# Side-chain substitutions in a minibinder against a phage SLT domain protein

The target was a transglycosylase SLT domain-containing protein from an uncultured Caudovirales phage; the sequence used may represent a single domain of it.

Target sequence: MTAVLAMAVASVVANPVPEAWVDAVEHVESGGRNISGDKGKAAGVFQFWSVAWADCSKVRAKAGLPVHPYHKATDRKVAREYARTWLTYLRNRLTIEIGRPASAAETWLAYNLGLTGFKAVGYQWAFVPSDKFSKALTIQQLANKKK

Starting minibinder, 75 residues: NEELARQLRSLHAKIDKLRKKYGKLLKELDPGYKFSFEEAYNAIMASDEDKDDFARYVSDFKKVFDKITALEYQN

This is the structural model for those sequences.
Amino acid sequence: MTAVLAMAVASVVANPVPEAWVDAVEHVESGGRNISGDKGKAAGVFQFWSVAWADCSKVRAKAGLPVHPYHKATDRKVAREYARTWLTYLRNRLTIEIGRPASAAETWLAYNLGLTGFKAVGYQWAFVPSDKFSKALTIQQLANKKK
Amino acid sequence: NEELARQLRSLHAKIDKLRKKYGKLLKELDPGYKFSFEEAYNAIMASDEDKDDFARYVSDFKKVFDKITALEYQN
Repeated sequence: MTAVLAMAVASVVANPVPEAWVDAVEHVESGGRNISGDKGKAAGVFQFWSVAWADCSKVRAKAGLPVHPYHKATDRKVAREYARTWLTYLRNRLTIEIGRPASAAETWLAYNLGLTGFKAVGYQWAFVPSDKFSKALTIQQLANKKK
Repeated sequence: NEELARQLRSLHAKIDKLRKKYGKLLKELDPGYKFSFEEAYNAIMASDEDKDDFARYVSDFKKVFDKITALEYQN
């Protein structure tokens, strides 16, 4: 975990995901509501699990960004900063793995399934279950719309 | 965007039907079977009945996928 991790972290600040992707993920994860989900394991408008929050904190620390404890997942502003960082990191990791720029839908699938979980279906939308496919498609449609 | 989304839903439904069919067959042979992209894909491609349709659905899905994701670059 050397050159690949460094590359994925290096552009977290310089080349963040579009705000439309962050908005789409918030919509799909919670509808903008500050809720608890996944039997209490997911927190806030972005439905962070504590493990994902911890991993995002490591990425943020390496990028020189402020780090916050997991209970801040229910603070909308902090959670959005974390979601931006995490989605950007996942896009960068996916882009390396698939050899082309990762789409918004693919990035959200990595967010929801984990990189390991998405790798288990060959990084292919086509092979995710229908509920995940429908949400990924919603993400892509929202990312494609202009304001 | 909506037309491309509709095409993807249709193709995904066809692909998912085959994944479920062969996943069920694999689980009947090995009750400990857990979903694996590679195992389901290989099982479908080993079938004379479904391999040509599956290959077509995946190819068409990729074409529509390329179109809908290309819309991101119009912003």

The site centered on a largely helical stretch of the target, from V121 to N144. It presented the aromatic side chains of W125, F127 and F133, followed by L137 and the amides of Q140, Q141 and N144. Target W21 and S103 also contributed, and the binder met this surface with three helices.

All structures and binding changes described here came from a computational model, with none observed by experiment. Each mutant carried one substitution and was compared with the reference, the best design up to that point.

## A5H

Binder A5, in helix 1, rested against target L137 and Q141. Its replacement by histidine was disfavored by the calculation. H5 retained Q141 but lost L137, suggesting that the larger, polar ring fitted beside the leucine less well than a methyl group.

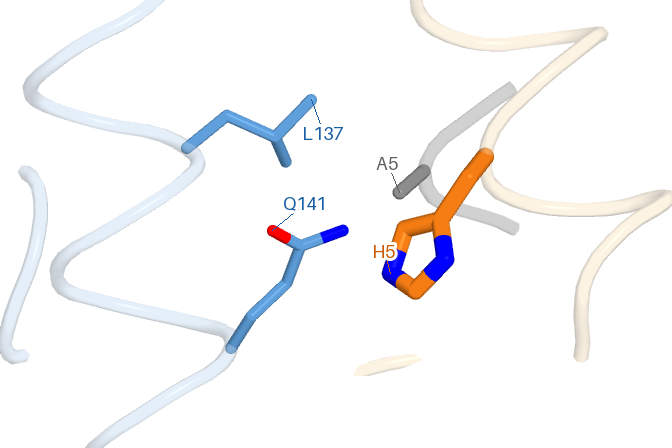
A5H beside target L137 and Q141, with the old side chain in gray, the new one in orange and target residues in blue. The close-ups each come from a single predicted structure, whose polar contacts are dashed; the text goes by what most predictions agree on, which may be fewer bonds.

## F35M

Methionine replaced binder F35, a loop residue with no persistent target contact. The calculation showed no clear preference. M35 also stayed out of the interface, which probably explains the tolerance, although binder Y41 lost contact with target F127.

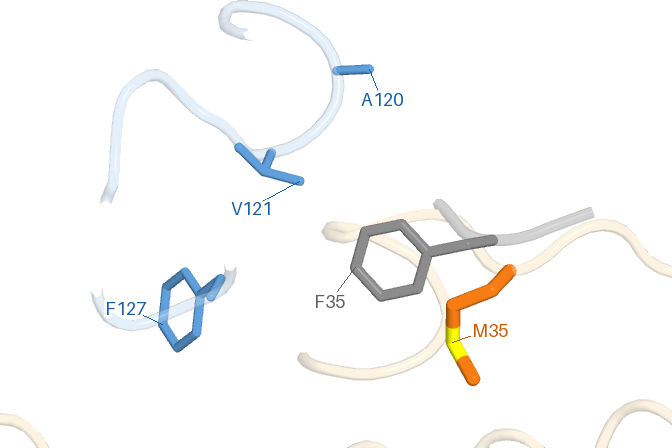
F35M with target A120, V121 and F127.

## R19L

Binder R19, in helix 1, only grazed target F127 and P129. Leucine in its place was favored by the calculation, and this mutant became the reference. L19 packed against F127. A compact hydrocarbon side chain presumably made a better partner for the phenyl ring than a long, flexible one ending in a charge.

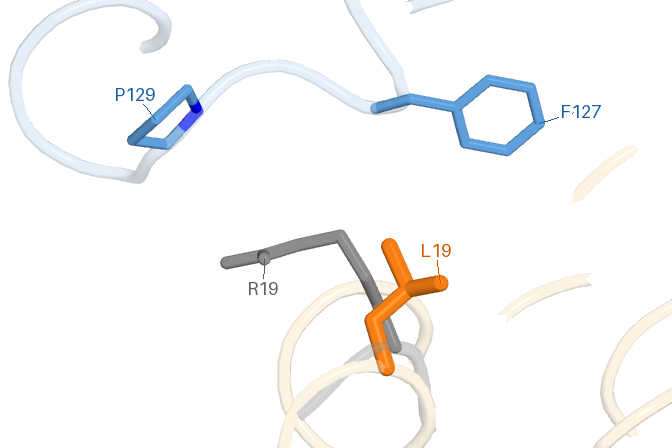
R19L with target F127 and P129.

## Y73D

Near the end of helix 3, binder Y73 brushed target P101 and A102. Substitution by aspartate left predicted binding about the same. D73 made only glancing contact with target K147, apparently too little for the opposite charges to matter.

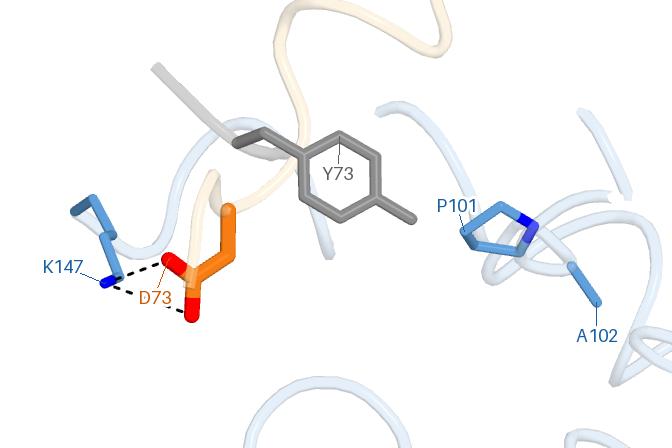
Y73D with target P101, A102 and K147.

## F61Y

Binder F61, in helix 3, lay against target W125, A126 and F133. Tyrosine, which adds only a hydroxyl group, was disfavored by the calculation. Y61 kept A126 and F133 but lost W125, and a salt bridge between binder E2 and target K145 disappeared. The hydroxyl may have been costly to bury among nonpolar groups, displacing the ring from the tryptophan.

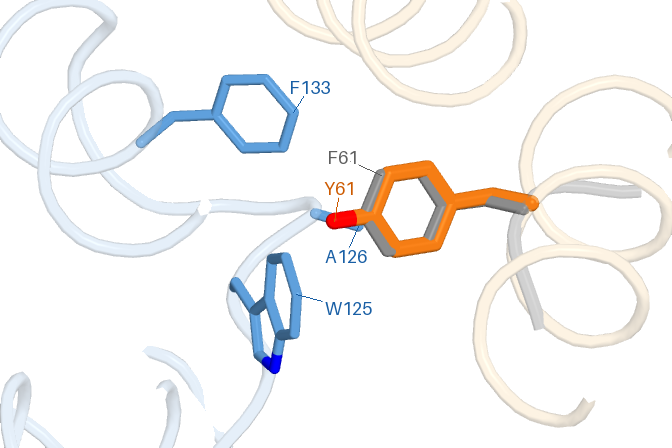
F61Y with target W125, A126 and F133.

## H12L

Leucine replaced binder H12, a helix 1 residue that contacted target A126, S130 and F133 and hydrogen-bonded to the backbone of V128. The calculation strongly disfavored this mutant. The binder could not be placed reliably on the target, so no new contacts could be assigned. A leucine side chain cannot form hydrogen bonds and lacks histidine's flat shape, and either difference may have mattered.

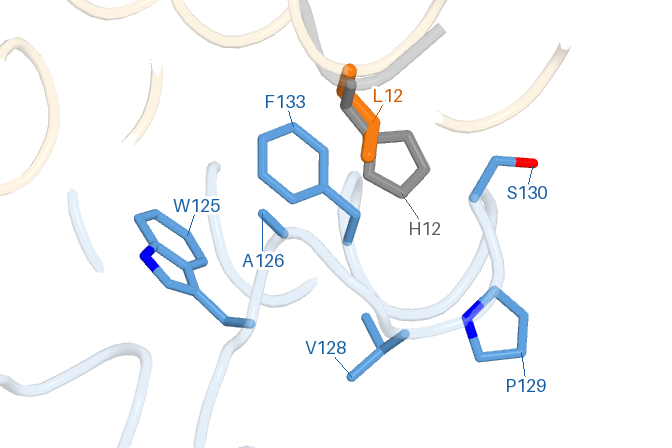
H12L with target W125, A126, V128, P129, S130 and F133.

## N75E

The binder's C-terminal residue, N75, lightly touched target N144. Glutamate here was neither favored nor disfavored by the calculation. E75 skimmed target K147 without forming a salt bridge, as might be expected of a mobile chain end surrounded by water.

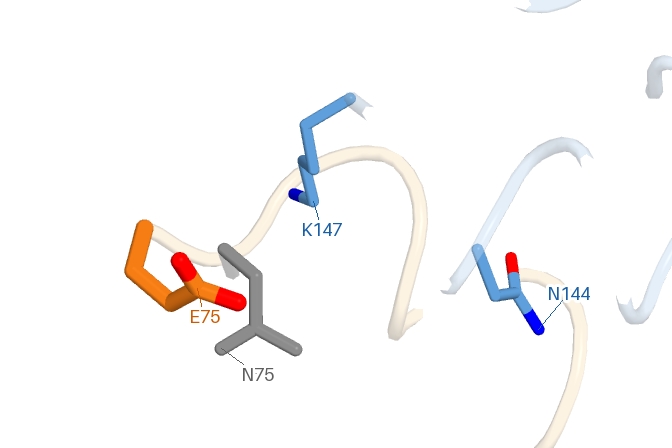
N75E with target N144 and K147.

## I68N

Binder I68, in helix 3, packed against target Q140 while its backbone hydrogen-bonded to N144. A change to asparagine made little difference in the calculation. N68 hydrogen-bonded to N144 but gave up the Q140 packing. Next to these target amides, a hydrophobic side chain seemed dispensable.

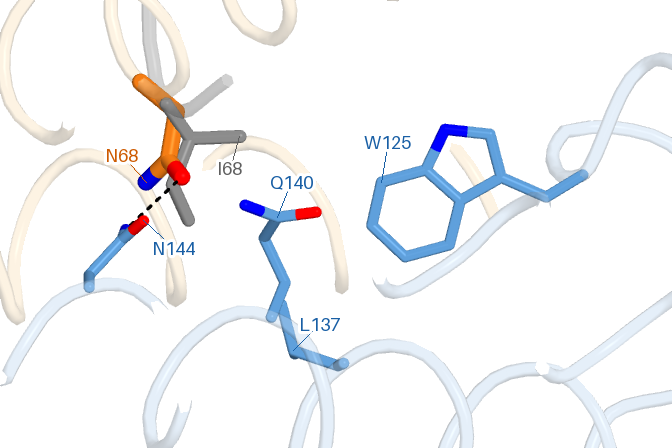
I68N with target W125, L137, Q140 and N144.

## I68L

The same isoleucine, adjoining target Q140 and N144, was exchanged for its isomer leucine. The calculation placed the mutant about level with the reference. L68 preserved both the packing and the backbone hydrogen bond, so the position of the side-chain branch appeared unimportant.

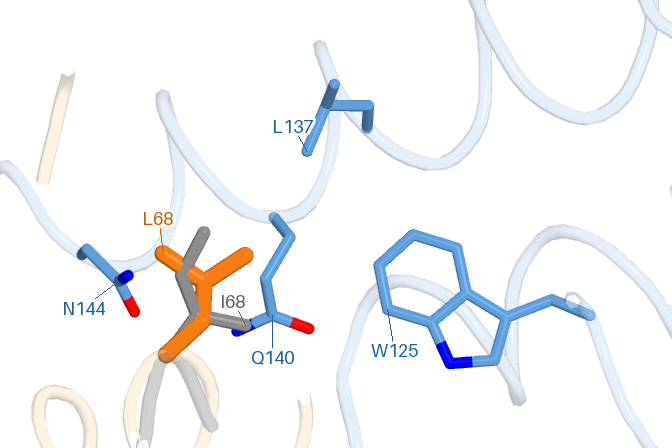
I68L with target W125, L137, Q140 and N144.

## N75Q

Glutamine added a methylene group to binder N75, which had scarcely reached target N144. Predicted binding was essentially unchanged. Q75 did settle against target K146, but this added contact at the edge of the site brought no evident benefit.

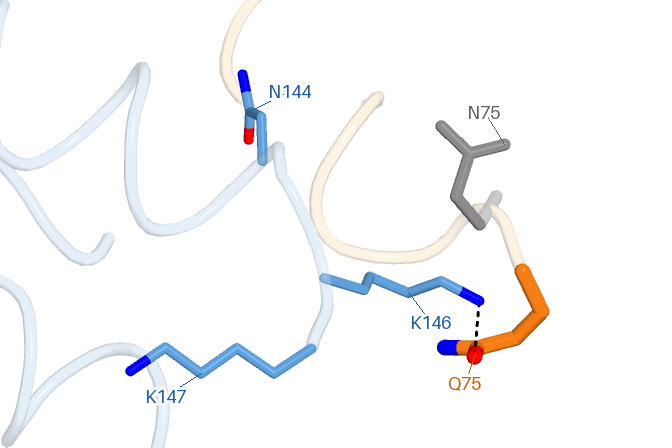
N75Q with target N144, K146 and K147.

## H12W

Tryptophan was substituted for binder H12, which sat against target A126, S130 and F133 and hydrogen-bonded to the V128 backbone. It was heavily disfavored by the calculation. W12 nevertheless kept all these interactions, so the local contacts did not explain the result. Packing was lost far away, between binder N1 and target Q141 and between binder E72 and target Q140. The bulky indole may have altered how the binder sat, though similar losses occurred in neutral mutants.

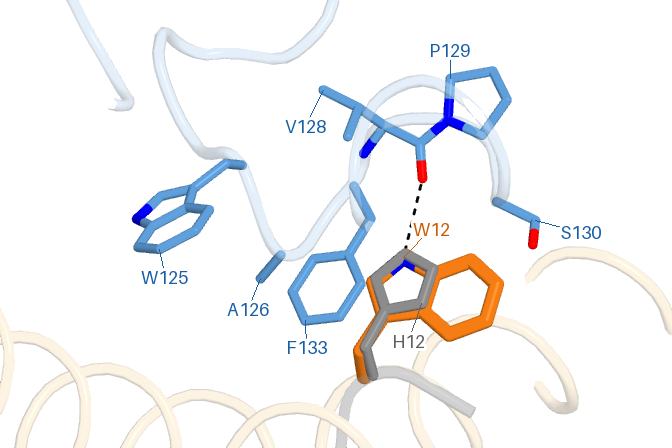
H12W with target W125, A126, V128, P129, S130 and F133.

## I68S

Binder I68, the neighbor of target Q140 and N144, was reduced to serine. The calculation was largely indifferent. S68 hardly reached either residue, while other contacts appeared, including a hydrogen bond from binder E72 to target W21. Together with the asparagine and leucine mutants, this suggested that the side chain at position 68 contributed little.

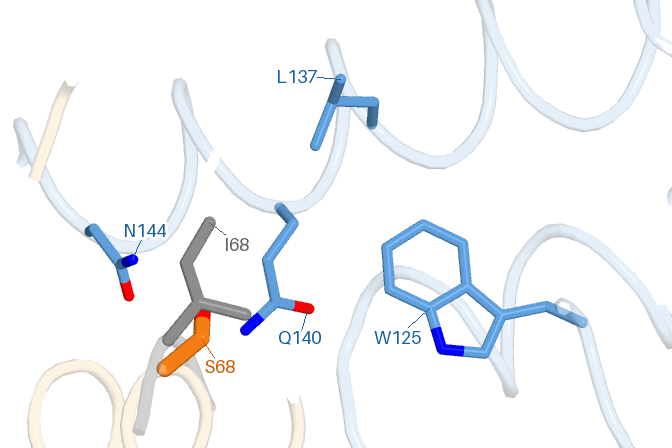
I68S with target W125, L137, Q140 and N144.

## Y73V

Valine replaced binder Y73, whose contact with target P101 and A102 was marginal. The substitution was neutral in the calculation. V73 had no lasting target contact, implying, as aspartate had, that the aromatic ring was not needed.

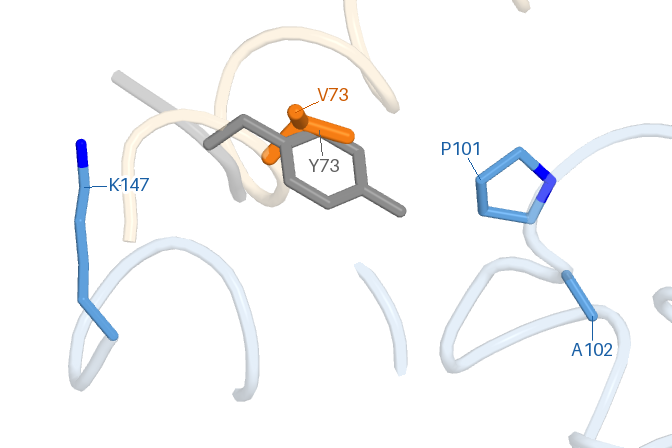
Y73V with target P101, A102 and K147.

## N75K

Lysine introduced a positive charge in place of binder N75, at the fringe of target N144. The calculation rated mutant and reference about equally. K75 found no stable partner on the target. Acidic, neutral and basic residues had thus fared alike, consistent with a terminus only loosely involved in recognition.

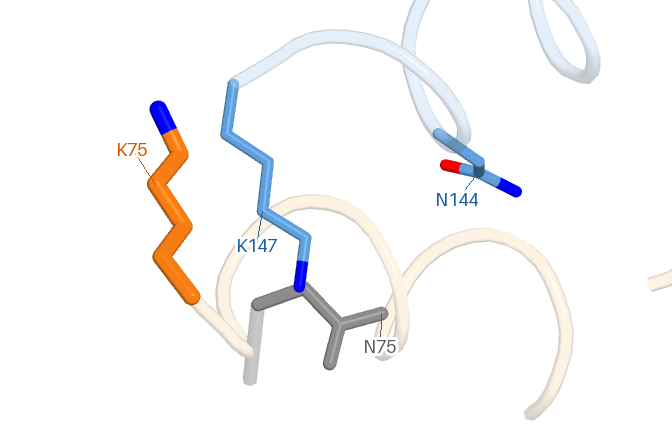
N75K with target N144 and K147.

## I15V

In the reference, binder I15 of helix 1 packed against target A126 and F127. Shortening it to valine had no clear effect on predicted binding. V15 lost A126 but held F127, and binder F54 came into contact with the same ring. Keeping F127 covered was probably sufficient.

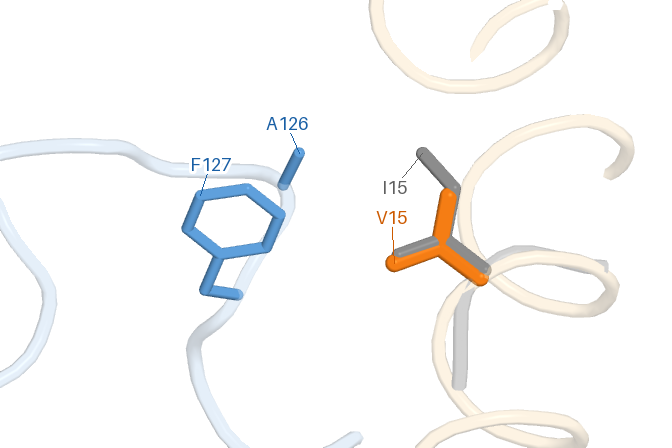
I15V with target A126 and F127.

## I15M

Methionine offered a longer, unbranched alternative to binder I15 against target A126 and F127. The calculation disfavored it. M15 made only slight contact with both residues, and binder R9 lost its packing against target F133. The β-branched isoleucine and valine likely held nonpolar surface against F127 more steadily than flexible methionine did.

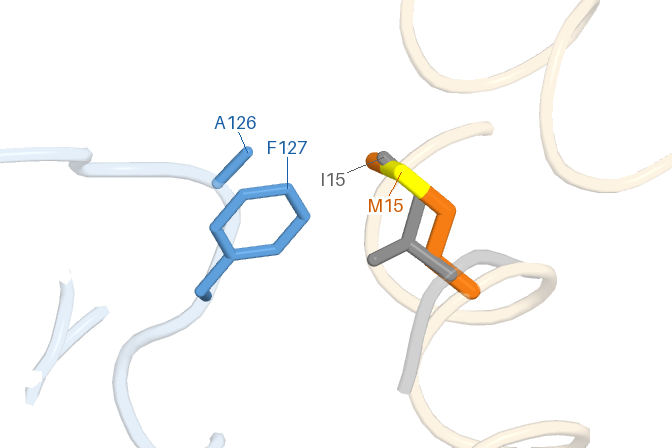
I15M with target A126 and F127.

## T69V

Binder T69, in helix 3, rested on target S103. Valine, similar in shape but with a methyl in place of the hydroxyl, was favored by the calculation and joined R19L in the reference. V69 still contacted S103. Elsewhere, binder L8 gained target F133, while binder N1 and E2 lost interactions. The contacts gave no clear explanation, but threonine's hydroxyl had no hydrogen bond to the target, and a methyl may have been easier to bury.

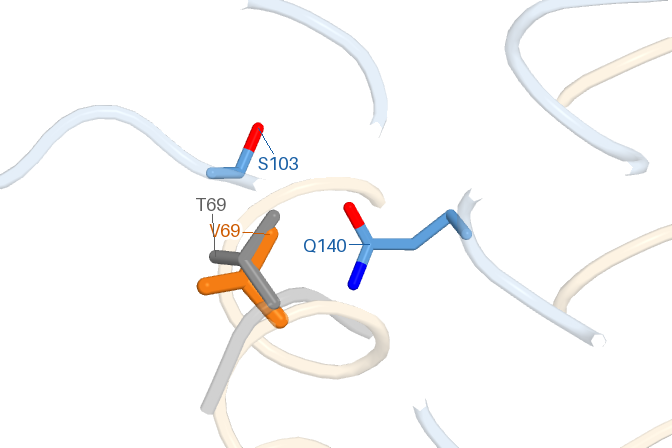
T69V with target S103 and Q140.

## F65S

Binder F65, in helix 3, spanned target R100, S103, E106 and W125. Its replacement by serine was favored by the calculation and was carried forward. S65 retained only W125. Farther along the helix, binder V69 gained target Q140 and binder E72 gained target A143, although the hydrogen bond between binder D16 and target S130 was lost. The phenyl ring may have suited its charged neighbors poorly, and removing it may have let helix 3 sit closer.

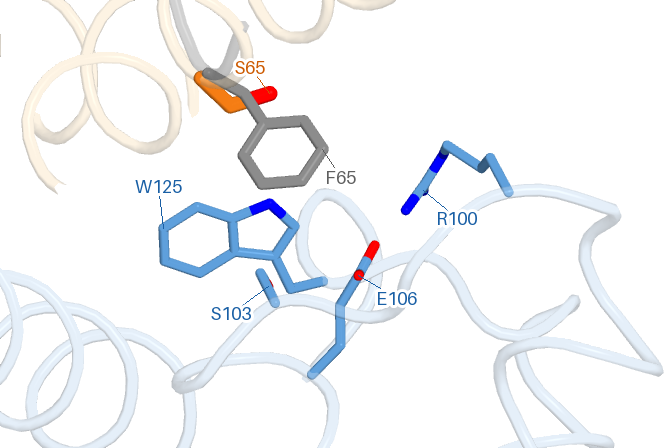
F65S with target R100, S103, E106 and W125.

## R19L, F65S and T69V together

The highest-ranked variant combined these three substitutions. The calculation strongly favored it over the starting design, and its interface was predicted with confidence.

Final sequence: NEELARQLRSLHAKIDKLLKKYGKLLKELDPGYKFSFEEAYNAIMASDEDKDDFARYVSDFKKVSDKIVALEYQN

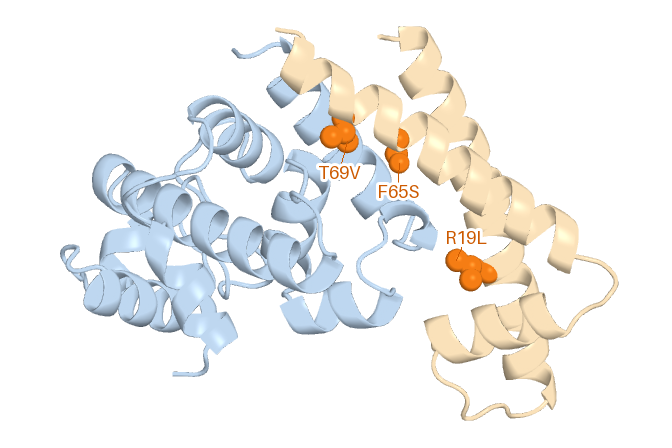
The whole final complex, with the target in pale blue, the binder in pale orange and the side chains introduced by R19L, F65S and T69V as orange spheres.

## What the predictions favor at this site

The predictions favored close, nonpolar packing around the target's aromatic residues. In the final model, binder I15, L19, F37, Y41, F54 and V58 surrounded target F127, while binder L8 and F61 covered W125 and F133. Leucine was preferred to arginine at binder position 19, isoleucine or valine to methionine at 15, and phenylalanine to tyrosine at 61. The most sensitive residue tested was binder H12, whose small ring hydrogen-bonded to the target backbone; both leucine and tryptophan carried large predicted penalties there.

Elsewhere, the predictions favored modest size: alanine over histidine at binder position 5, against target L137, and serine over phenylalanine at 65, near target R100 and E106. At position 69, nonpolar valine was preferred to threonine. Binder E72 hydrogen-bonded to target W21 and Q140, but was never varied. Binder positions 35, 68, 73 and 75 tolerated every substitution tried, without benefit. The features to avoid, as far as these calculations showed, were replacement of H12, polar groups or loose packing at positions 15, 19 and 61, and bulky rings at 5 and 65.